Target, a bacterial PhoU domain-containing protein: MYHLLNELFEGVYQGLEMAVCAVRENNQTVAQEVVAMKEEVNRRTQAELERQSHSLAQGDGARLDVLNAEFELTDKLKRIYSLSKRIAKYWL

Starting binder, a nanobody: QVQLQESGGGLVQPGGSLRLSCAASGSISSYSFLGWYRQPPGKQREWVATISKGGIEIYADSVKGRFAISRDNAKNTVYLQMNDLKPEDTAVYYCNARNTRGPSWGQGTQVTVSS

The site is a helical surface of the target. Its L49, L56 and F71 offer hydrophobic packing, with the polar Q46, S53 and N68 and the acidic E50, E72 and D75 around them. The binder meets it with all three CDR loops and with framework residues, including Y37, R45, W47 and W105. Numbering runs sequentially along each chain and follows no antibody scheme.

All structures and outcomes here are computer predictions, with nothing measured in the lab. Each step makes changes to the reference, the best binder so far.

Where does the I56R, T100Y variant stand against the reference in predicted binding? About level, so neither change is kept. In CDR2, I56 packs against target K78, whereas the arginine reaches F71 and forms salt bridges with E72 and D75. In CDR3, T100 hydrogen-bonds through its backbone to target N68 and E72, but the tyrosine only grazes L64. A gain in one loop may cancel a loss in the other.

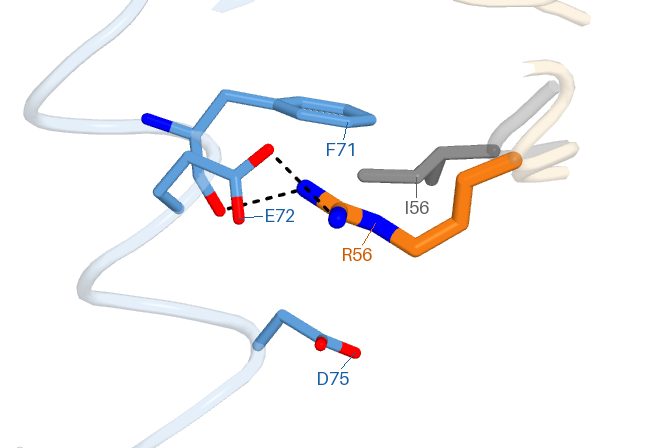
I56R near target F71, E72 and D75, with the old binder laid onto the new pose; the old side chain is gray, the new one orange and the target's residues blue. Here and below, any dashes link polar atoms that lie close in one sampled model; the description keeps to bonds found in a majority of the models.

Is the S32P, P103N variant predicted to be a poorer binder than the reference? Yes, far poorer, and it is dropped. S32 in CDR1 hydrogen-bonds to target E72 and rests against D75, while P103 in CDR3 lies on L64. The variant has no reliable pose. Proline cannot donate a hydrogen bond and asparagine is a polar partner for leucine, so either change could be responsible.

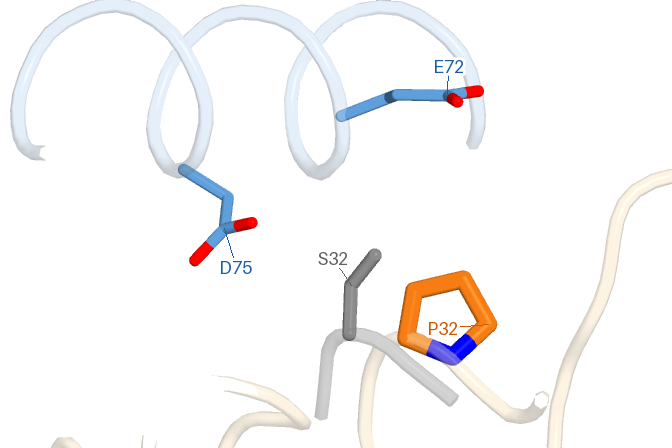
S32P beside target E72 and D75.

How does predicted affinity respond to F33Y with N99E? It holds about steady, and the reference stays. In CDR1, the tyrosine keeps the packing of F33 against target L49, F71 and D75 and adds a hydrogen bond to the D75 backbone. In CDR3, the glutamate gives up the backbone bond from N99 to target N68 and only brushes E72. Binder S32 also loses its bond to E72, so the losses may offset the gain.

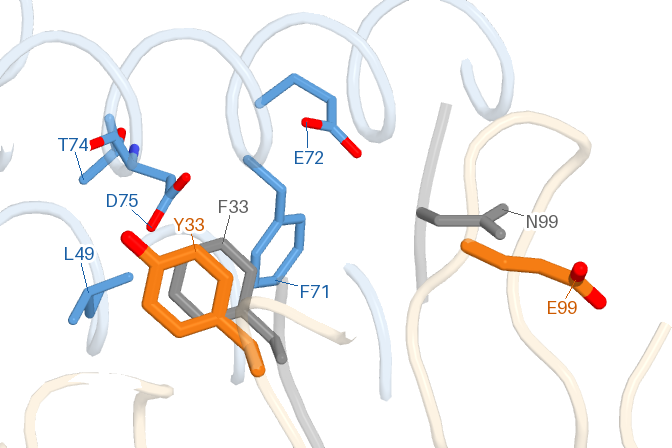
F33Y and N99E with target L49, F71, E72, T74 and D75.

True or false: F33W with R101L would boost predicted affinity. False; it goes down, and the pair is discarded. Tryptophan keeps the contacts of F33 and also reaches target T74. Position 101 in CDR3 hardly meets target N68 with either side chain, but binder N99 loses its backbone bond to that residue. The larger ring may shift the loops, though its effect is not isolated.

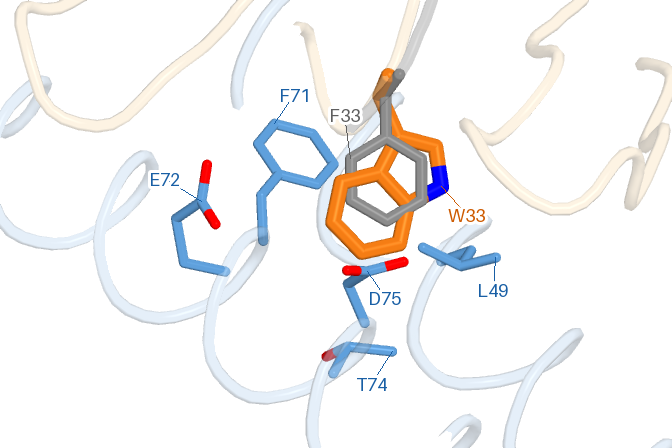
F33W among target L49, F71, E72, T74 and D75.

Are I58N and G102Y together predicted to be deleterious to binding? Yes, severely, and neither is kept. I58 in CDR2 lies across target Q46, L49 and E50, while G102 in CDR3 just skims N68. No dependable pose emerges for the variant. Asparagine offers less hydrophobic surface for L49, and tyrosine may crowd a loop that relies on glycine's flexibility.

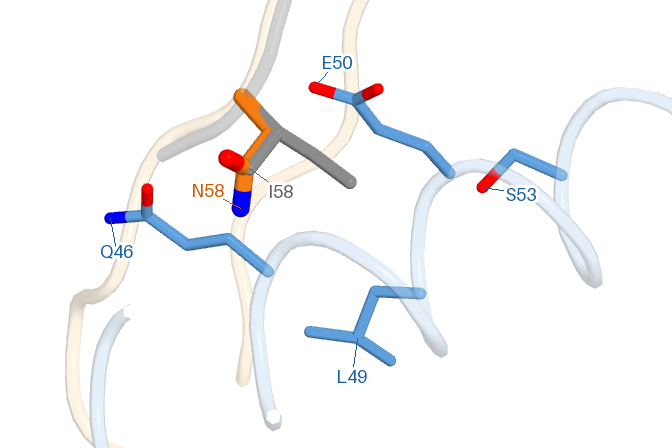
I58N near target Q46, L49, E50 and S53, with the variant laid onto the earlier design's pose.

Where does I56M with R98S place the binder in predicted binding? Ahead of the reference, which it replaces. Position 56 leaves target K78, and the flexible methionine settles along N42, T45 and Q46. In CDR3, R98 packs against target L56 and F71 and hydrogen-bonds to N68, whereas serine keeps only a slight touch on L56. Binder N99 and T100 also lose their backbone bonds to N68. The new methionine packing, relief from a bulky arginine, or both may outweigh these losses.

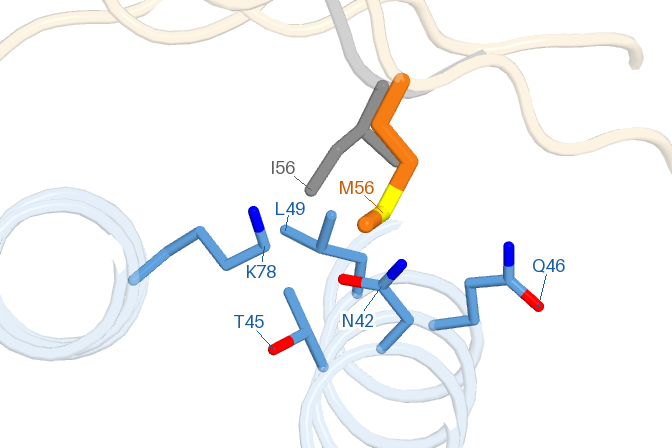
I56M with target N42, T45, Q46, L49 and K78.

Is the L34A, I58T, P103G variant a poorer binder in the prediction? No, it is about equivalent, and the reference is unchanged. Position 34 in CDR1 has no stable target contact either way. Threonine, branched like I58, still packs on target L49 and adds a hydrogen bond to Q46. Glycine gives up the contact of P103 with target L56 and merely grazes L64. Binder S32 shifts from target D75 toward N68 and E72, and binder F33 loses L49 and D75, so contacts rearrange without an evident net gain.

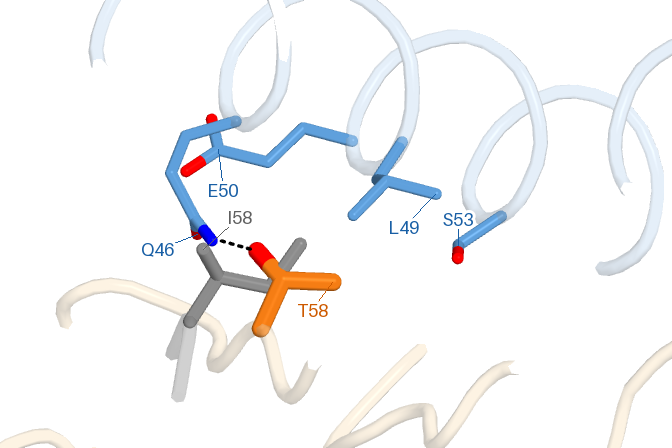
I58T beside target Q46, L49, E50 and S53.

What happens to predicted affinity with S32R, N96Y and G102H? It falls sharply, and all three are rejected. S32 hydrogen-bonds to target D75 in this reference, while N96 and G102 in CDR3 lie lightly against L56 and N68, respectively. The variant cannot be placed with confidence. Arginine might seem suited to the nearby acids, but all three changes add bulk, and there may be no room for it.

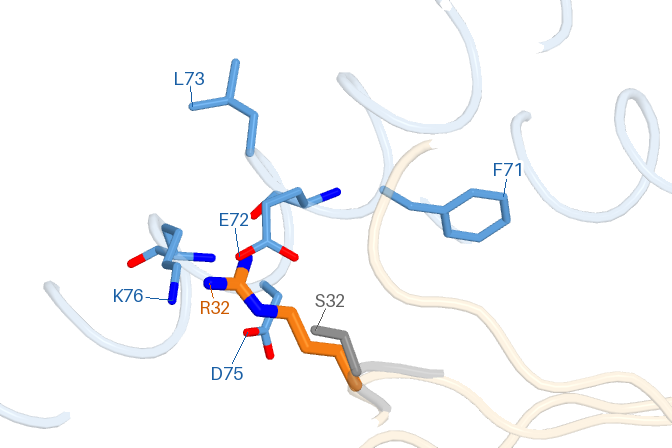
S32R near target F71, E72, L73, D75 and K76, with the variant laid onto the earlier design's pose.

True or false: T50D with N99R is expected to raise affinity. False; expected affinity drops, so the reference stands. In CDR2, aspartate keeps the hydrogen bond from T50 to target S53. Arginine at 99 only brushes target N68 and E72, forming no salt bridge. Binder T100 loses its packing on E72, although binder R45 and S98 gain packing on A57 and F71. The contacts give no clear cause, but partly burying the aspartate's charge could be costly.

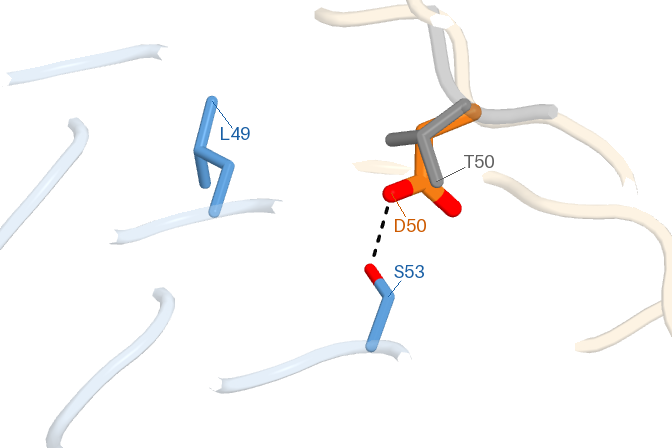
T50D beside target L49 and S53.

Does the prediction make S98N with T100S deleterious to binding? No, the pair is advantageous, and the variant becomes the reference. Where S98 only grazes target L56, asparagine comes lightly against N68, F71 and E72 as well. Serine at 100 keeps the threonine's packing on target E72 and adds a backbone hydrogen bond to it. Compact polar side chains may help CDR3 settle here, though the credit cannot be divided.

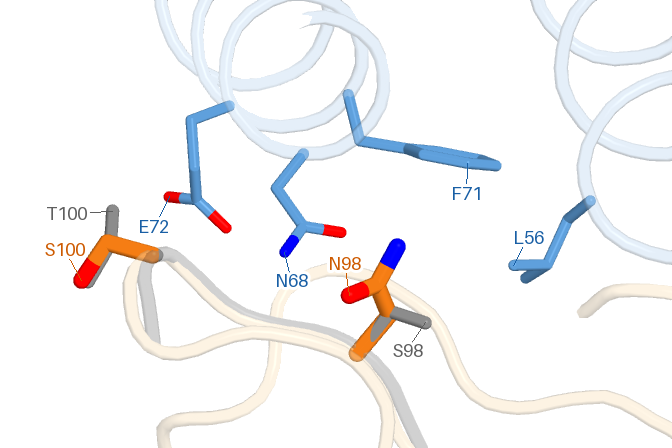
T100S and S98N with target L56, N68, F71 and E72.

How does the N99Q, G102R variant compare with the reference in modelled binding? It falls behind and is set aside. N99 skims target N68 and E72, and glutamine retains only the E72 contact. Arginine at 102 touches N68 as faintly as glycine does. Binder N98 gains packing on target F71 and binder R101 a backbone bond to N68, so the contacts do not explain the decline. Replacing glycine may strain the loop.

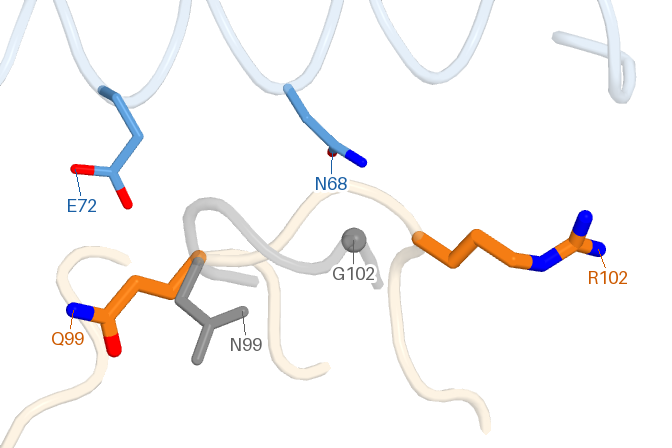
G102R and N99Q near target N68 and E72.

Is the I58V, N98R variant expected to bind more poorly than the reference? Yes, and it is not carried forward. Valine, a carbon shorter than isoleucine, keeps target Q46 and E50 but loses L49. Arginine at 98 regains its packing on target L56 and F71 and its bond to N68, yet binder S32 loses its bond to D75 and binder P103 its packing on L56. As in the R98S step, the arginine's contacts may come at its neighbors' expense.

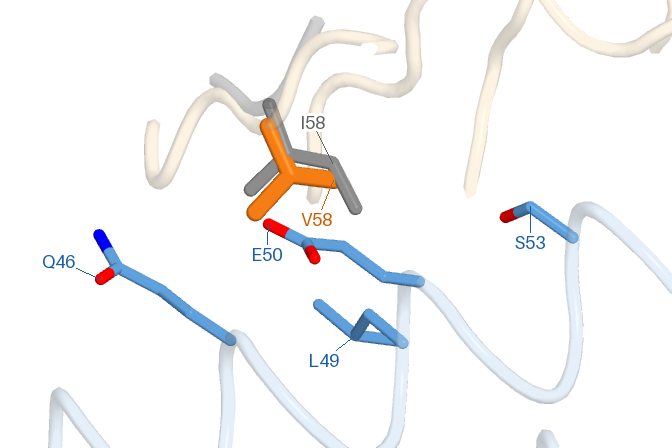
I58V beside target Q46, L49, E50 and S53.

What do S32D and N98Y do to predicted affinity? They lower it greatly, and both are discarded. S32 here hydrogen-bonds to both target E72 and D75, and N98 sits lightly among L56, N68, F71 and E72. The variant yields no trustworthy pose. Aspartate would put a negative charge beside two acids, and tyrosine may be too large for the space at 98.

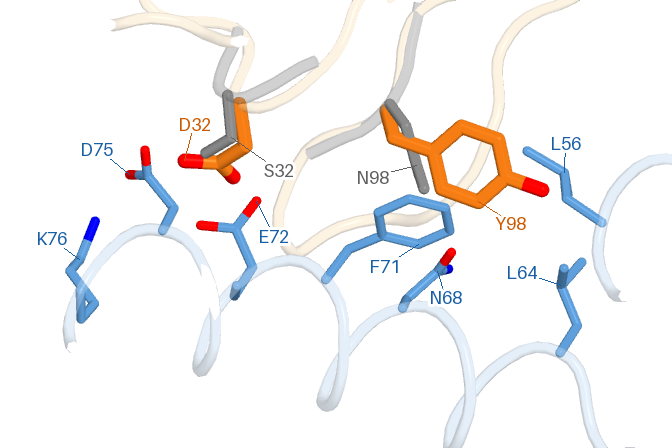
N98Y and S32D near target L56, N68, F71, E72 and D75, with the variant laid onto the earlier design's pose.

True or false: F33V, N99T and P103Q together would improve predicted affinity. True, it goes up, and all three enter the reference. Valine keeps only target F71 from the phenylalanine's contacts, giving up L49 and D75. Threonine turns a light touch on target N68 into a backbone hydrogen bond. Glutamine keeps the proline's packing on target L56 and hydrogen-bonds to the L64 backbone.

Binder S32 loses its bond to target D75, but binder K53 in CDR2 now forms a salt bridge with that residue, despite lying near the positive target K76. The smaller side chain at 33 may make room for this, although no single change can claim the gain.

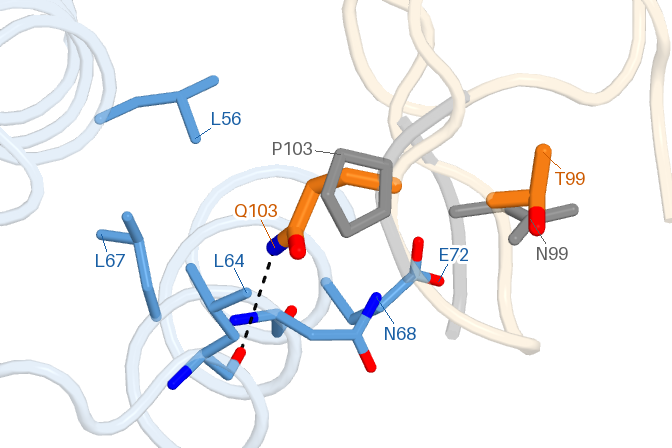
P103Q and N99T with target L56, L64, L67, N68 and E72.

Are I58K and Q103L predicted to harm binding? Yes, badly, so the reference is retained. No reliable pose is found. Lysine would bring a charge to where I58 covers target L49, even with the acidic E50 nearby. Leucine could pack on target L56, but its side chain cannot make the glutamine's bond to the L64 backbone.

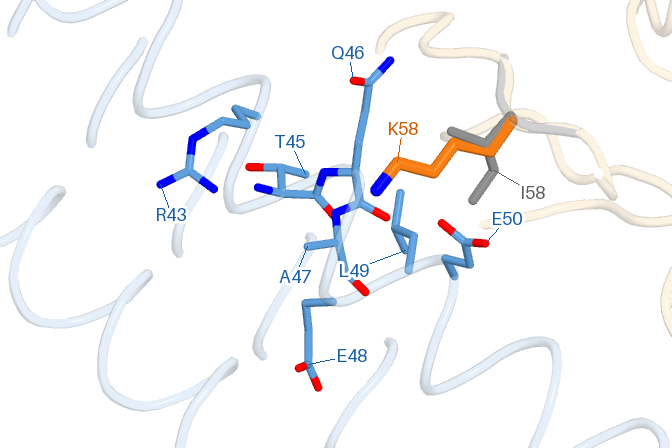
I58K near target Q46, L49 and E50, with the variant laid onto the earlier design's pose.

Where does the V33Y, I58F variant rank in predicted binding? Far behind the reference, and it is dropped. Tyrosine extends the valine's F71 contact to target L49 and D75 and bonds to the D75 backbone. Phenylalanine keeps target Q46 and L49 but loses E50. Binder Q103 gains a bond to target N68, while binder T50 loses its bond to S53 and binder K53 its salt bridge to D75. Since tyrosine at 33 is tolerated in the F33Y step, the harm may come from the ring at 58 or from disrupting the newer salt bridge.

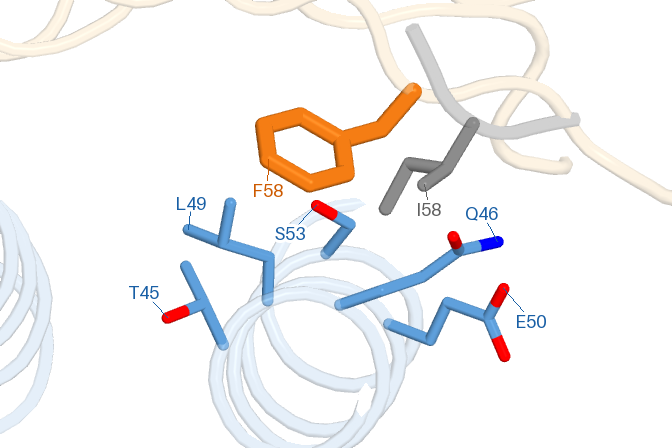
I58F among target T45, Q46, L49, E50 and S53.

Is the G54S, E57T variant predicted to be the poorer binder? No, it is roughly equivalent, and the reference stays. Neither CDR2 position holds a lasting target contact beforehand. The serine just reaches target K78 and the threonine just reaches Q46, probably too lightly to matter.

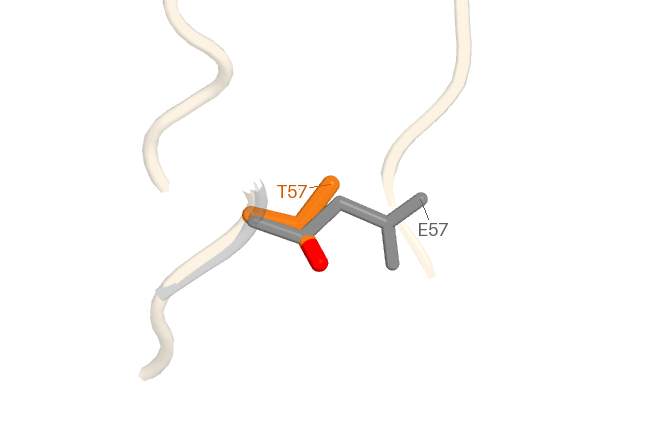
E57T, with no target residue close enough to be drawn.

How does computed affinity change with S52A, G54S and R101Q? It stays about the same, and none is adopted. In CDR2, position 52 grazes target L49 as either serine or alanine, and serine at 54 again brushes K78. Glutamine at 101 loses the arginine's faint contact with target N68. These positions appear peripheral to the interface.

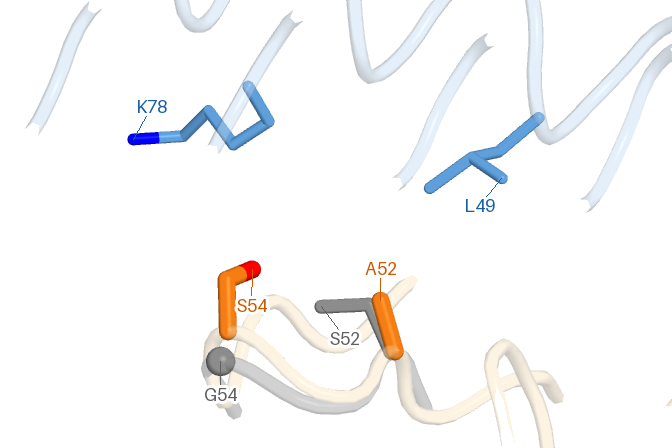
S52A and G54S near target L49 and K78.

True or false: S32P, I58T and N98R would strengthen predicted binding. False; it weakens greatly, and the reference is kept. In the reference, S32 hydrogen-bonds to target E72, I58 covers Q46, L49 and E50, and N98 now bonds to N68 and E72 while packing on F71. The variant has no dependable pose. Threonine at 58 is tolerated in an earlier step, so suspicion falls more on the proline, which removes a hydrogen-bond donor, and on the bulky arginine.

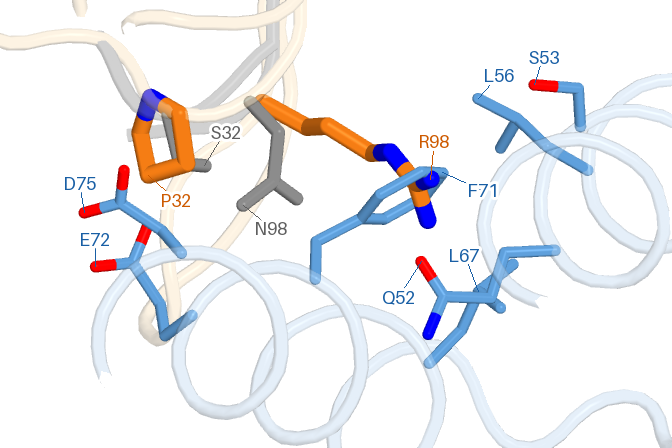
N98R and S32P near target L56, F71, E72 and D75, with the variant laid onto the earlier design's pose.

The best design overall carries F33V, I56M, R98N, N99T, T100S and P103Q. It has a confidently modelled interface and is predicted to bind far better than the starting nanobody.

Its sequence: QVQLQESGGGLVQPGGSLRLSCAASGSISSYSVLGWYRQPPGKQREWVATISKGGMEIYADSVKGRFAISRDNAKNTVYLQMNDLKPEDTAVYYCNANTSRGQSWGQGTQVTVSS

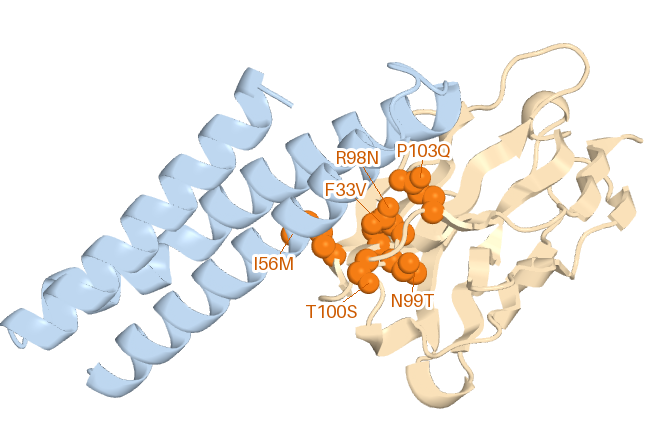
The final complex, with the target pale blue, the binder pale orange and the side chains that differ from the start as orange spheres.

Every step combines changes, so what this target wants from any one position is an inference. Near target N68, E72 and D75, the predictions favor compact polar side chains on the binder: serine at 32, asparagine at 98, threonine at 99 and serine at 100. They favor a small hydrophobic valine at 33 against target F71, with binder K53 pairing with D75. Along the target stretch from N42 to E50, they favor methionine at 56 and a branched, medium-sized residue at 58, preferably isoleucine. Glutamine at 103 combines packing on target L56 with a bond to the L64 backbone. Binder T50 bonds to target S53, and the unchanged framework residues Y37, R45, W47 and W105 hold the stretch from E50 to A57.

The predictions argue against proline or a charge at binder position 32, large side chains at 98, a charge or a ring at 58, and replacing G102. Extra contacts from a bigger side chain are a poor guide here, since they often coincide with lost hydrogen bonds or salt bridges elsewhere.